Substitutions in a minibinder against a phytanoyl-CoA dioxygenase family protein

The target was a phytanoyl-CoA dioxygenase family protein, possibly a single domain of it.

Target sequence: MRPTEQQIKHFHTFGYVVFRQLFNAAEIKRITDEFETVIQTVGGGDQHDGSNRTLIVPTIDHNKYLCTLLDDPRIVGITSAILGSDFNYASGDGNYYSGDTGWHVDGRYPKLFAIKIAFYLDPVTRDTGCLRVIPGSHHPQSPWQQKDMQPSQAEETWGVAPSEVPGQMPLETRPGDLAIFYHDLLHASFGGSRRRRMFTMNMVKHGKTQGDLDRIDNYLKYHCPVAHGFKIGGMYTDLMFDTADDARLKHLTQLQERHALVHPDDTRPRVL

Starting binder: MSEDDLEELIDLLDKPSDDEDEEEREALRDVLYLKIQMYLMLQSLKDSNYSEDKAEKFFNKFAKFFYKKLDKIFK

Co-folded model of the target and the binder:
């Protein structure tokens, strides 16, 4: 599958794009059922009562069916059109979200091109914690890049609630929609219900120069299972590798090798 | 503001230029980004229930930034 030229232009111009009903009802039901299995097995077995966010890193890597999302021609096609066919899969998180998440970016990694693919498994609206973005805030020339223009400080700076900052766009989604955005894009959620199921896949442009590799290494100091305190060794599970064909392996090899250089003491098994 | 409004903005602002060297293309892209950011700010303020004072503070901050960036682009 290949995104339209207009969808690609939209993504680079505004820093995000939404694909509506990219996955049909049967597909998203299967994805949701497998996500629940991961939460119940890897999420510690505790009840998720909505009082706290439940976070799992990695997520899809723990489930044979979900691993195939990295083989899906829709995911591969969209990601390849944005990052090139040699893109890296850079893990992801799985969530039962509760409450709000203030304005932030997913990283401050100058000149590292990384994107996030978000699967929302429950319907979300502006009043129930949908993703909100500030279109164009990912661009280095954006006024939102200024230190004194941080929307998280809106109350202090302008006397407005962060949820009312002008320039924001609520990205209301239903299961089967896919939101894709730059790591550098300002995003948030407000009015969140106690239970919002979602998971992500992060993708990083392939490193070709030593400068690229240095930026990837710096990213891996903060964005991998060991950096999140998760007890899986390495970057990916054995299941992710054991079920991979040559095409999927292409998306795993560079970051696994760089992870070993950045975290040489991480000799733990790649299973939980 | 709707996703359809953003798509129309892309169509309106992303007209092809057959020219030009990479520096000229980059400068045009920067101007496009500034216009988009100003437009989004103005539409948000128009649709808001902000007091006149709050709206003016937002506008003045963006206008100051906008002119500073334009000066850099045109040197």
């Amino acid at each position: 599958m290949r995104p339209t030229e207009q969808q690609i232009k939209h993504f680079h111009t505004f820093g995000y794009v939404v694909f509506r009903q990219l996955f049909n009802a049967a597909e998203i039901k299967r994805i949701t059922d497998e996500f629940e299995t991961v939460i119940q097995t890897v999420g510690g077995g505790d009840q998720h009562d909505g009082s706290n966010r439940t976070l799992i890193v990695p997520t899809i890597d723990h489930n044979k069916y979900l691993c195939t999302l990295l083989d899906d021609p829709r995911i591969v096609g969209i990601t390849s059109a944005i990052l090139g066919s040699d893109f890296n899969y850079a893990s992801g998180d799985g969530n039962y979200y509760s409450g709000d998440t203030g304005w932030h970016v997913d990283g401050r990694y100058p000149k590292l091109f990384a994107i996030k693919i978000a699967f929302y498994l429950d319907p979300v609206t502006r009043d129930t914690g949908c993703l909100r973005v500030i279109p164009g805030s990912h661009h280095p020339q954006s006024p939102w890049q200024q230190k004194d223009m941080q929307p998280s400080q809106a109350e202090e700076t302008w006397g407005v609630a962060p949820s009312e900052v002008p320039g924001q766009m609520p990205l209301e989604t239903r299961p089967g929609d896919l939101a894709i955005f730059y790591h550098d894009l300002l995003h948030a959620s407000f009015g969140g219900s106690r239970r919002r199921r979602m998971f992500t896949m992060n993708m990083v442009k392939h490193g070709k120069t030593q400068g690229d590799l240095d930026r990837i290494d710096n990213y891996l100091k903060y964005h991998c299972p060991v950096a999140h305190g998760f007890k899986i060794g390495g970057m990916y599970t054995d299941l992710m590798f054991d079920t991979a064909d040559d095409a999927r392996l292409k998306h795993l090899t560079q970051l696994q090798e760089r992870h070993a250089l950045v975290h040489p003491d991480d000799t733990r098994p790649r299973v939980l | 503001m709707s996703e359809d409004d953003l798509e129309e903005l892309i169509d309106l602002l992303d007209k092809p230029s057959d020219d030009e060297d990479e520096e000229e293309r980059e400068a045009l892209r920067d101007v496009l980004y500034l216009k988009i950011q100003m437009y989004l700010m103005l539409q948000s303020l128009k649709d808001s229930n902000y007091s006149e004072d709050k709206a003016e503070k937002f506008f003045n901050k963006f206008a100051k930034f906008f002119y500073k960036k334009l000066d850099k682009i045109f040197k």

All structures here, and all gains, losses and ties, were computed rather than measured.

Following p.Gln37Thr/p.Ser44Leu/p.Phe58Leu in the first trial, the complex was predicted to be less stable. The variant could not be placed reliably. In the starting binder, Gln37 and Ser44 of helix 2 hydrogen-bonded to the target's backbone at Pro135 and Gly167, while Phe58 of helix 3 lay against its Trp158, Val160 and Pro166. Shortening the glutamine, removing the hydroxyl or losing the ring could each have hurt. The starting design remained the incumbent.

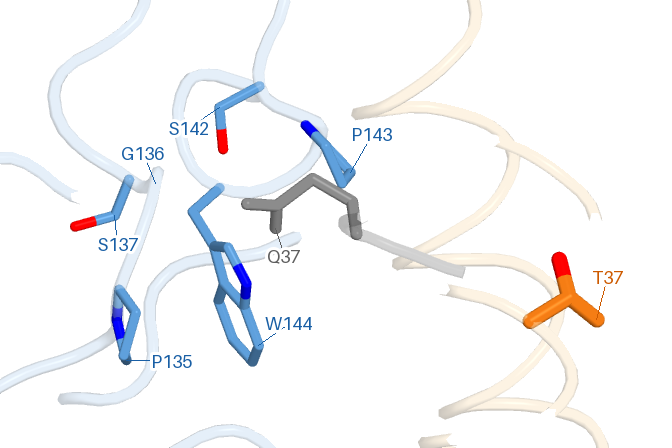
p.Gln37Thr laid onto the earlier pose, with the old side chain gray, the new one orange and target residues, including Pro135, Gly136 and Pro143, blue. The close-ups each come from a single predicted structure, whose polar contacts are dashed; the text counts only contacts that most of the models share.

Next came p.Asp30Lys, and the predicted call was no real effect on binding. The helix 2 aspartate had only grazed the target's His139 and Gln141, whereas lysine rested against Gln141. Charge seemed to matter little here, and the substitution was not kept.

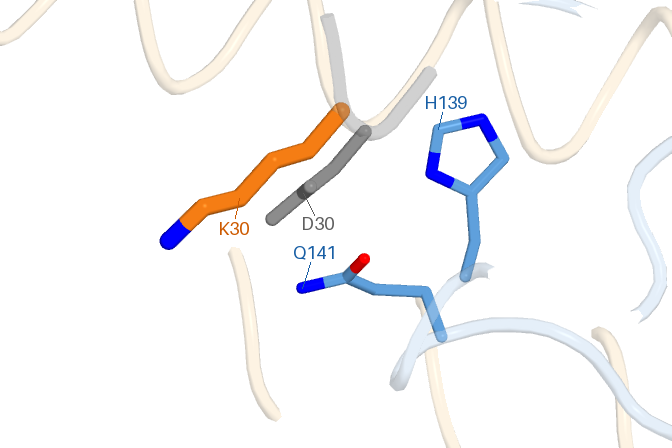
p.Asp30Lys beside target His139 and Gln141.

The binder was then changed by p.Leu6Pro/p.Tyr33Asp, which impaired predicted binding. No trustworthy pose emerged. Leu6 had packed against the target's His10, Phe14, Tyr16 and Met169, and Tyr33 against its Thr13, His138 and His139, with hydrogen bonds as well. Proline may have distorted helix 1, or aspartate may have put a charge where the ring had shielded the surface. Both were dropped.

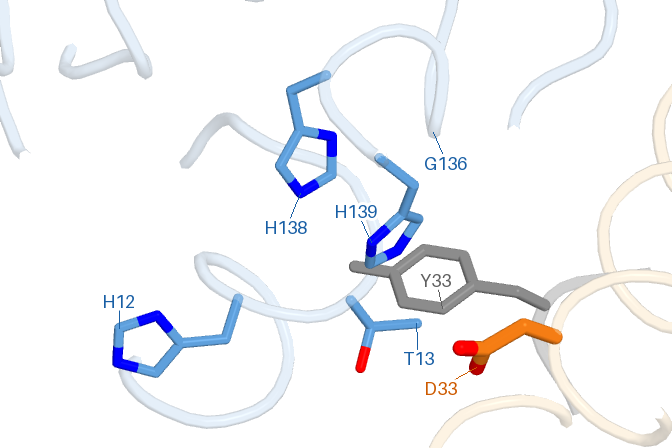
p.Tyr33Asp near target Thr13, His138 and His139.

The model suggested that p.Leu40Ile left affinity higher than before. Leucine on helix 2 had scarcely reached the target's Pro135, but isoleucine packed against its Phe14. Moving the branch closer to the backbone probably gave a better fit to that ring at no change in size. This became the incumbent.

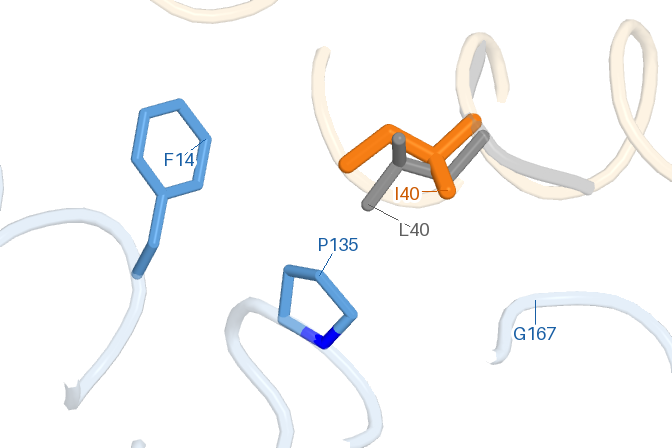
p.Leu40Ile with target Phe14, Pro135 and Gly167.

With p.Glu7Asp/p.Leu45Ile/p.Lys54Ala applied, expected binding stayed about flat. Asp7 still hydrogen-bonded to the target's Gln6 and His10, and Ile45 still met its Pro166. Ala54 gave up the lysine's bond to the backbone of target Gly159, while binder Lys57 gained contact with target Trp158. The changes were either mild or offsetting, and none was retained.

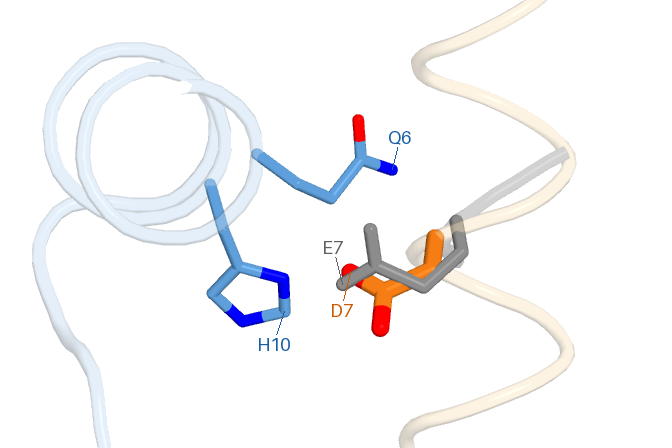
p.Glu7Asp beside target Gln6 and His10.

Predicted binding after p.Ile10Val/p.Leu34Lys was weaker. Val10 on helix 1 kept the isoleucine's target partners, Lys9, His10, Thr13 and Phe14, while Lys34 on helix 2 lost the leucine's faint contact with target Gln141 and Pro143. A thinner hydrophobic contact or the new charge might have been responsible, but the contacts offered little explanation. The incumbent stood.

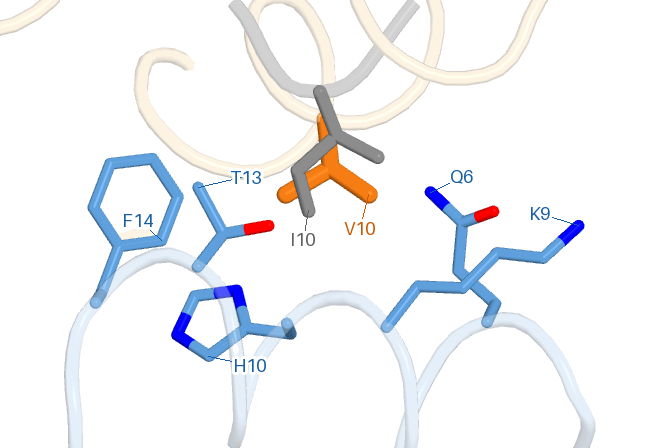
p.Ile10Val with target Lys9, His10, Thr13 and Phe14.

Following p.Leu13Arg/p.Leu45Ile/p.Lys61Arg, the modelled complex was less stable, and its arrangement was uncertain. Binder Leu13 had rested on target Thr13, Leu45 on target Pro166, and Lys61 had lain along target Met149 and Trp158 while forming a salt bridge with Asp148. Since Ile45 had appeared in a neutral variant, suspicion fell on the bulky arginines. All were discarded.

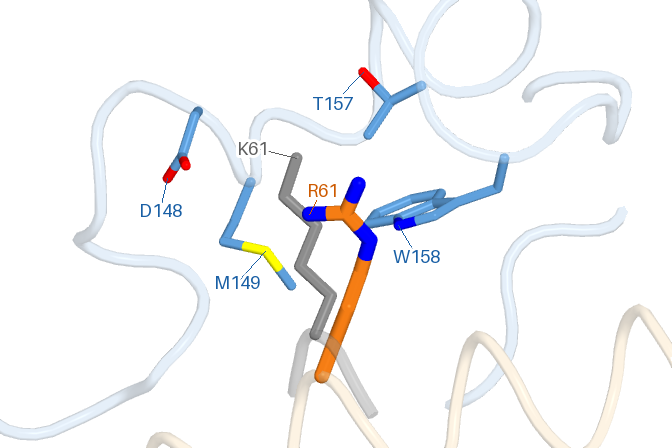
p.Lys61Arg with target Asp148, Met149, Thr157 and Trp158.

For p.Phe65Ala, the predicted call was enhanced binding. Alanine on helix 3 still touched the target's Pro143, Gln146 and Met149, though no longer Asp148. Nearby, binder Lys68 reached target Gln146 and Lys69 hydrogen-bonded to the backbone of target Pro140. On helix 1, Asp11 gained a salt bridge with target Lys9 as some other contacts lapsed. Removing the ring apparently let the binder settle more favorably, and this became the incumbent.

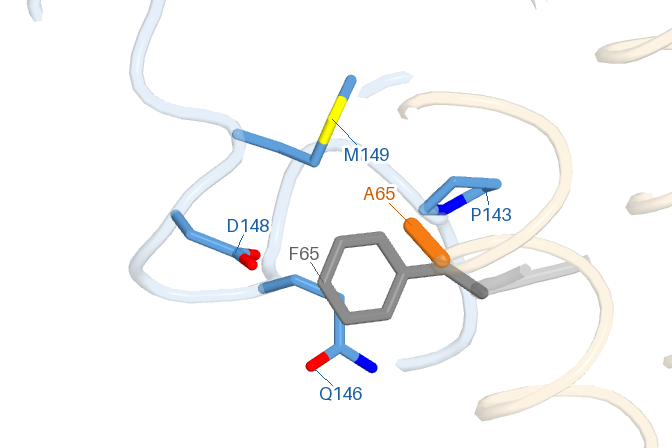
p.Phe65Ala with target Pro143, Gln146, Asp148 and Met149.

Changing the binder by p.Leu34Val/p.Lys69Pro brought a large predicted impairment. Val34 lost the leucine's contact with target Pro143. Pro69 lost the lysine's bond to target Pro140 and its packing along Gln141, Ser142 and Gln146, and binder Gln37 also came away from target Ser142 and Pro143. Proline plausibly disrupted helix 3, although the valine could have contributed. Neither was kept.

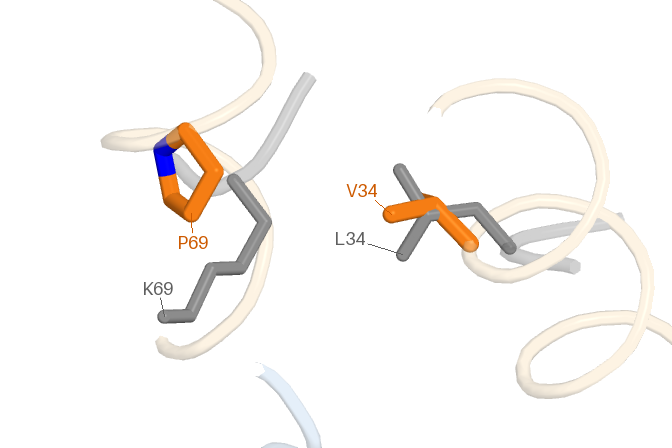
p.Leu34Val/p.Lys69Pro, with the old binder laid onto the new pose and no target residue near enough to draw.

The model suggested that p.Met38Ala lowered affinity. Neither side chain at this helix 2 position made lasting contact with the target, yet binder Phe62 lost target Trp144 and binder Ile73 lost target Gln141. The methionine may have braced helix 3 from within the binder, and it stayed.

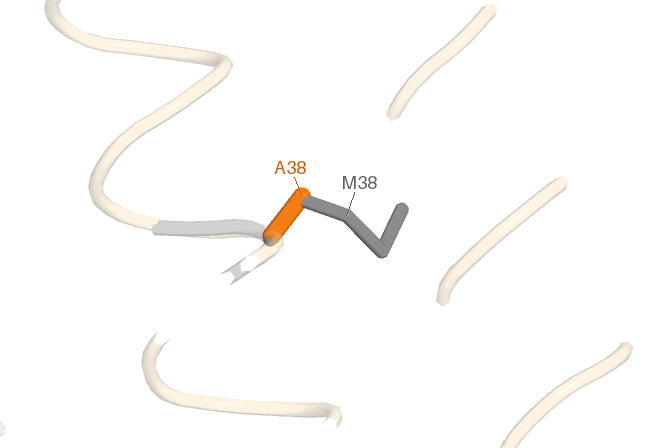
p.Met38Ala, with no target residue close enough to show.

When p.Gln43Ser/p.Tyr50Leu was applied, predicted binding went up. Position 43 made no stable target contact either way. In the loop before helix 3, Leu50 kept the tyrosine's packing on target Val160 and Pro166 but gave up its hydrogen bond to the Glu164 backbone. Binder Lys54 regained its bond to target Gly159, and Phe58 reached target Val165. A smaller loop residue may have let helix 3 approach, but the substitutions were not separated. Both passed into the new incumbent.

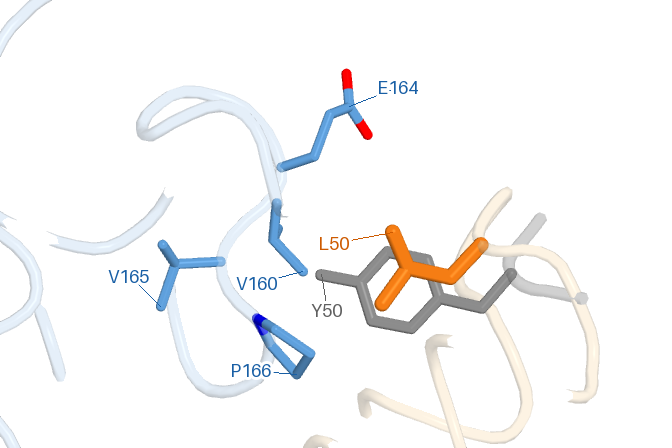
p.Tyr50Leu with target Val160, Glu164, Val165 and Pro166.

Computed binding after p.Tyr33Val/p.Ile36Met/p.Lys61Thr was stronger. Val33 kept target His139 and exchanged Thr13 for Gln141. Met36 packed on target Phe14 and Gly136, where isoleucine had only brushed Thr13 and Phe14. Lys61 had by now been touching just target Trp158, whereas Thr61 hydrogen-bonded to it and also met Asp148 and Met149. Methionine's reach and threonine's compact hydroxyl both looked suitable, though neither could be credited alone. All three entered the incumbent.

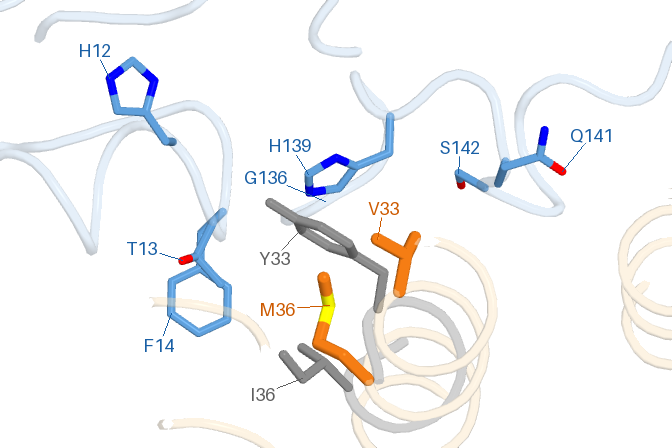
p.Tyr33Val/p.Ile36Met with target Thr13, Phe14, Gly136, His139 and Gln141.

Following p.Asp19Ser/p.Phe62Leu/p.Ala65Phe, the complex was predicted to be much less stable. Position 19 stayed out of the interface. Leu62 held target Pro143 but lost Trp144 and Met149, while the restored Phe65 added target Ser142 to the alanine's Pro143 and Gln146. Bulk had seemingly moved from where it was useful to where it had earlier been a hindrance. The variant was set aside.

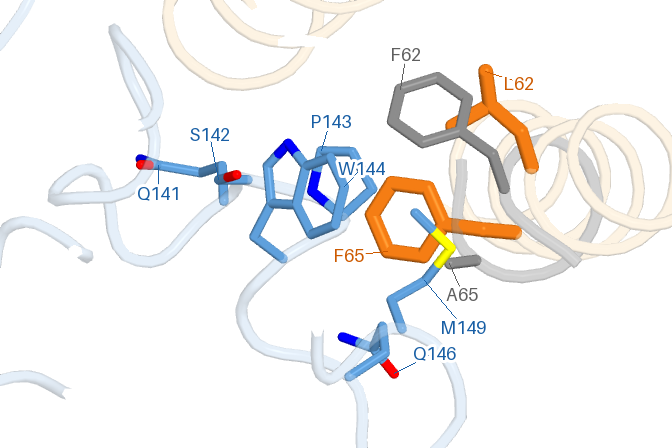
p.Phe62Leu/p.Ala65Phe with target Ser142, Pro143, Trp144, Gln146 and Met149.

For p.Phe62Leu alone, the predicted call was reduced binding. Leucine retained target Pro143 and Met149 but again missed Trp144, and binder Met41, Phe58 and Phe66 also lost packing. The aromatic ring probably filled this hydrophobic site better, so it stayed. The loss was smaller than in the preceding trial, implying that Phe65 or Ser19 had added to the damage there.

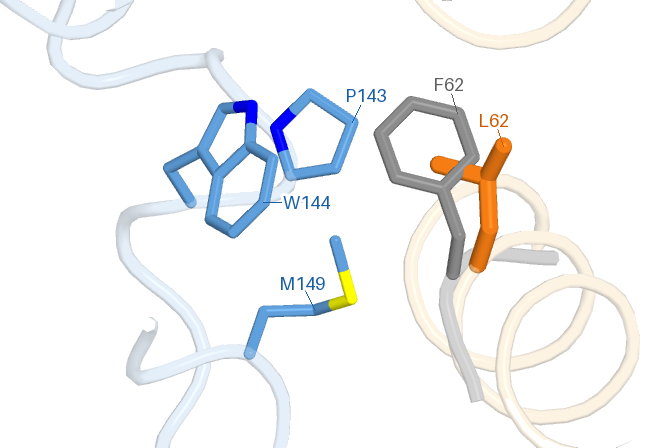
p.Phe62Leu with target Pro143, Trp144 and Met149.

The binder was changed by p.Glu26Asp, with essentially no net effect predicted. Neither acid on helix 2 engaged the target steadily, so shortening the side chain presumably disturbed little. The incumbent was unchanged.

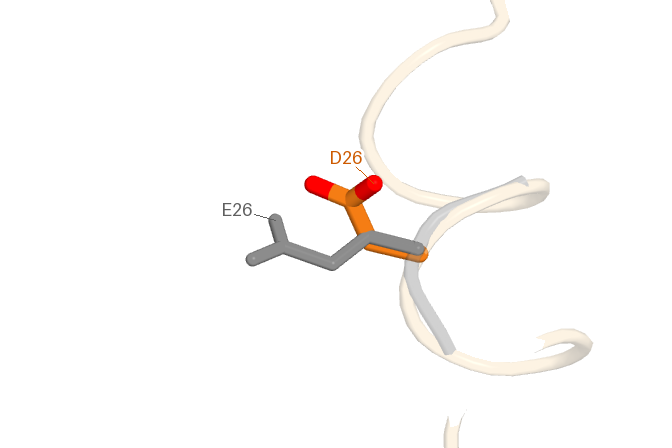
p.Glu26Asp, with no target residue within drawing range.

The model suggested that p.Leu34Arg/p.Lys54Arg/p.Phe62Lys left affinity far lower, and it found no dependable pose. Leu34 and Phe62 had both covered target Pro143, with Phe62 extending to Trp144 and Met149, while Lys54 had bonded to target Gly159. Placing positive charges on that nonpolar patch seemed a likelier cause than the conservative change at 54. Nothing was carried forward.

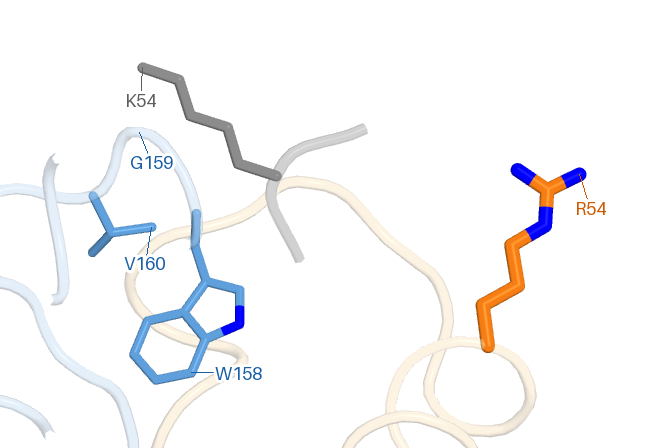
p.Lys54Arg laid onto the earlier pose, near target Trp158, Gly159 and Val160.

With p.Lys54His/p.Lys68His applied, expected binding stayed roughly level. His54 preserved the hydrogen bond to the target's Gly159 backbone, and His68 still lay against its Gln146. These helix 3 contacts apparently did not require lysine, and the incumbent remained.

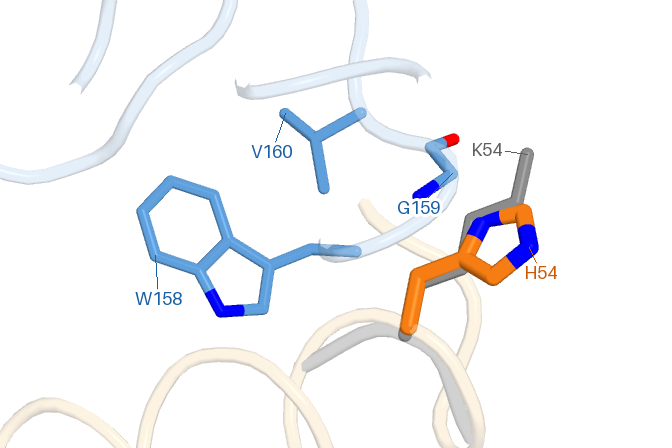
p.Lys54His near target Trp158, Gly159 and Val160.

The best design was therefore that of the twelfth trial, carrying p.Tyr33Val/p.Ile36Met/p.Leu40Ile/p.Gln43Ser/p.Tyr50Leu/p.Lys61Thr/p.Phe65Ala. It was predicted to bind far better than the start, through a confidently modelled interface.

Final binder: MSEDDLEELIDLLDKPSDDEDEEEREALRDVLVLKMQMYIMLSSLKDSNLSEDKAEKFFNTFAKAFYKKLDKIFK

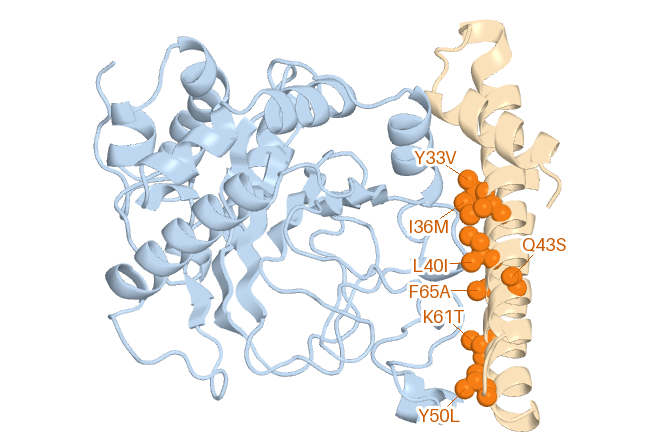
The final complex, with the target pale blue, the binder pale orange and side chains that differ from the start as orange spheres.

The predictions favored well-fitted nonpolar side chains over sheer bulk. The target's Phe14 was best served by binder Ile40, alongside Leu6 and Met36. Its Pro143, Trp144 and Met149 preferred phenylalanine to leucine at binder position 62, with a small residue at 65 and the nonpolar Leu34 nearby. Binder Phe58, Leu50, Met41 and Leu45 together covered the target's Trp158, Val160 and Pro166 surface, and compact Val33 and Thr61 were favored as part of a group. Around this core, binder Gln37, Ser44 and Lys69 hydrogen-bonded to the target's backbone and Asp11 paired with target Lys9, while positions 26, 30, 54 and 68 tolerated the changes made in the neutral trials. The predictions argued against trimming Met38 and, less directly because those substitutions came in groups, against prolines in the helices and new charges at the packing positions 13, 33, 34 and 62.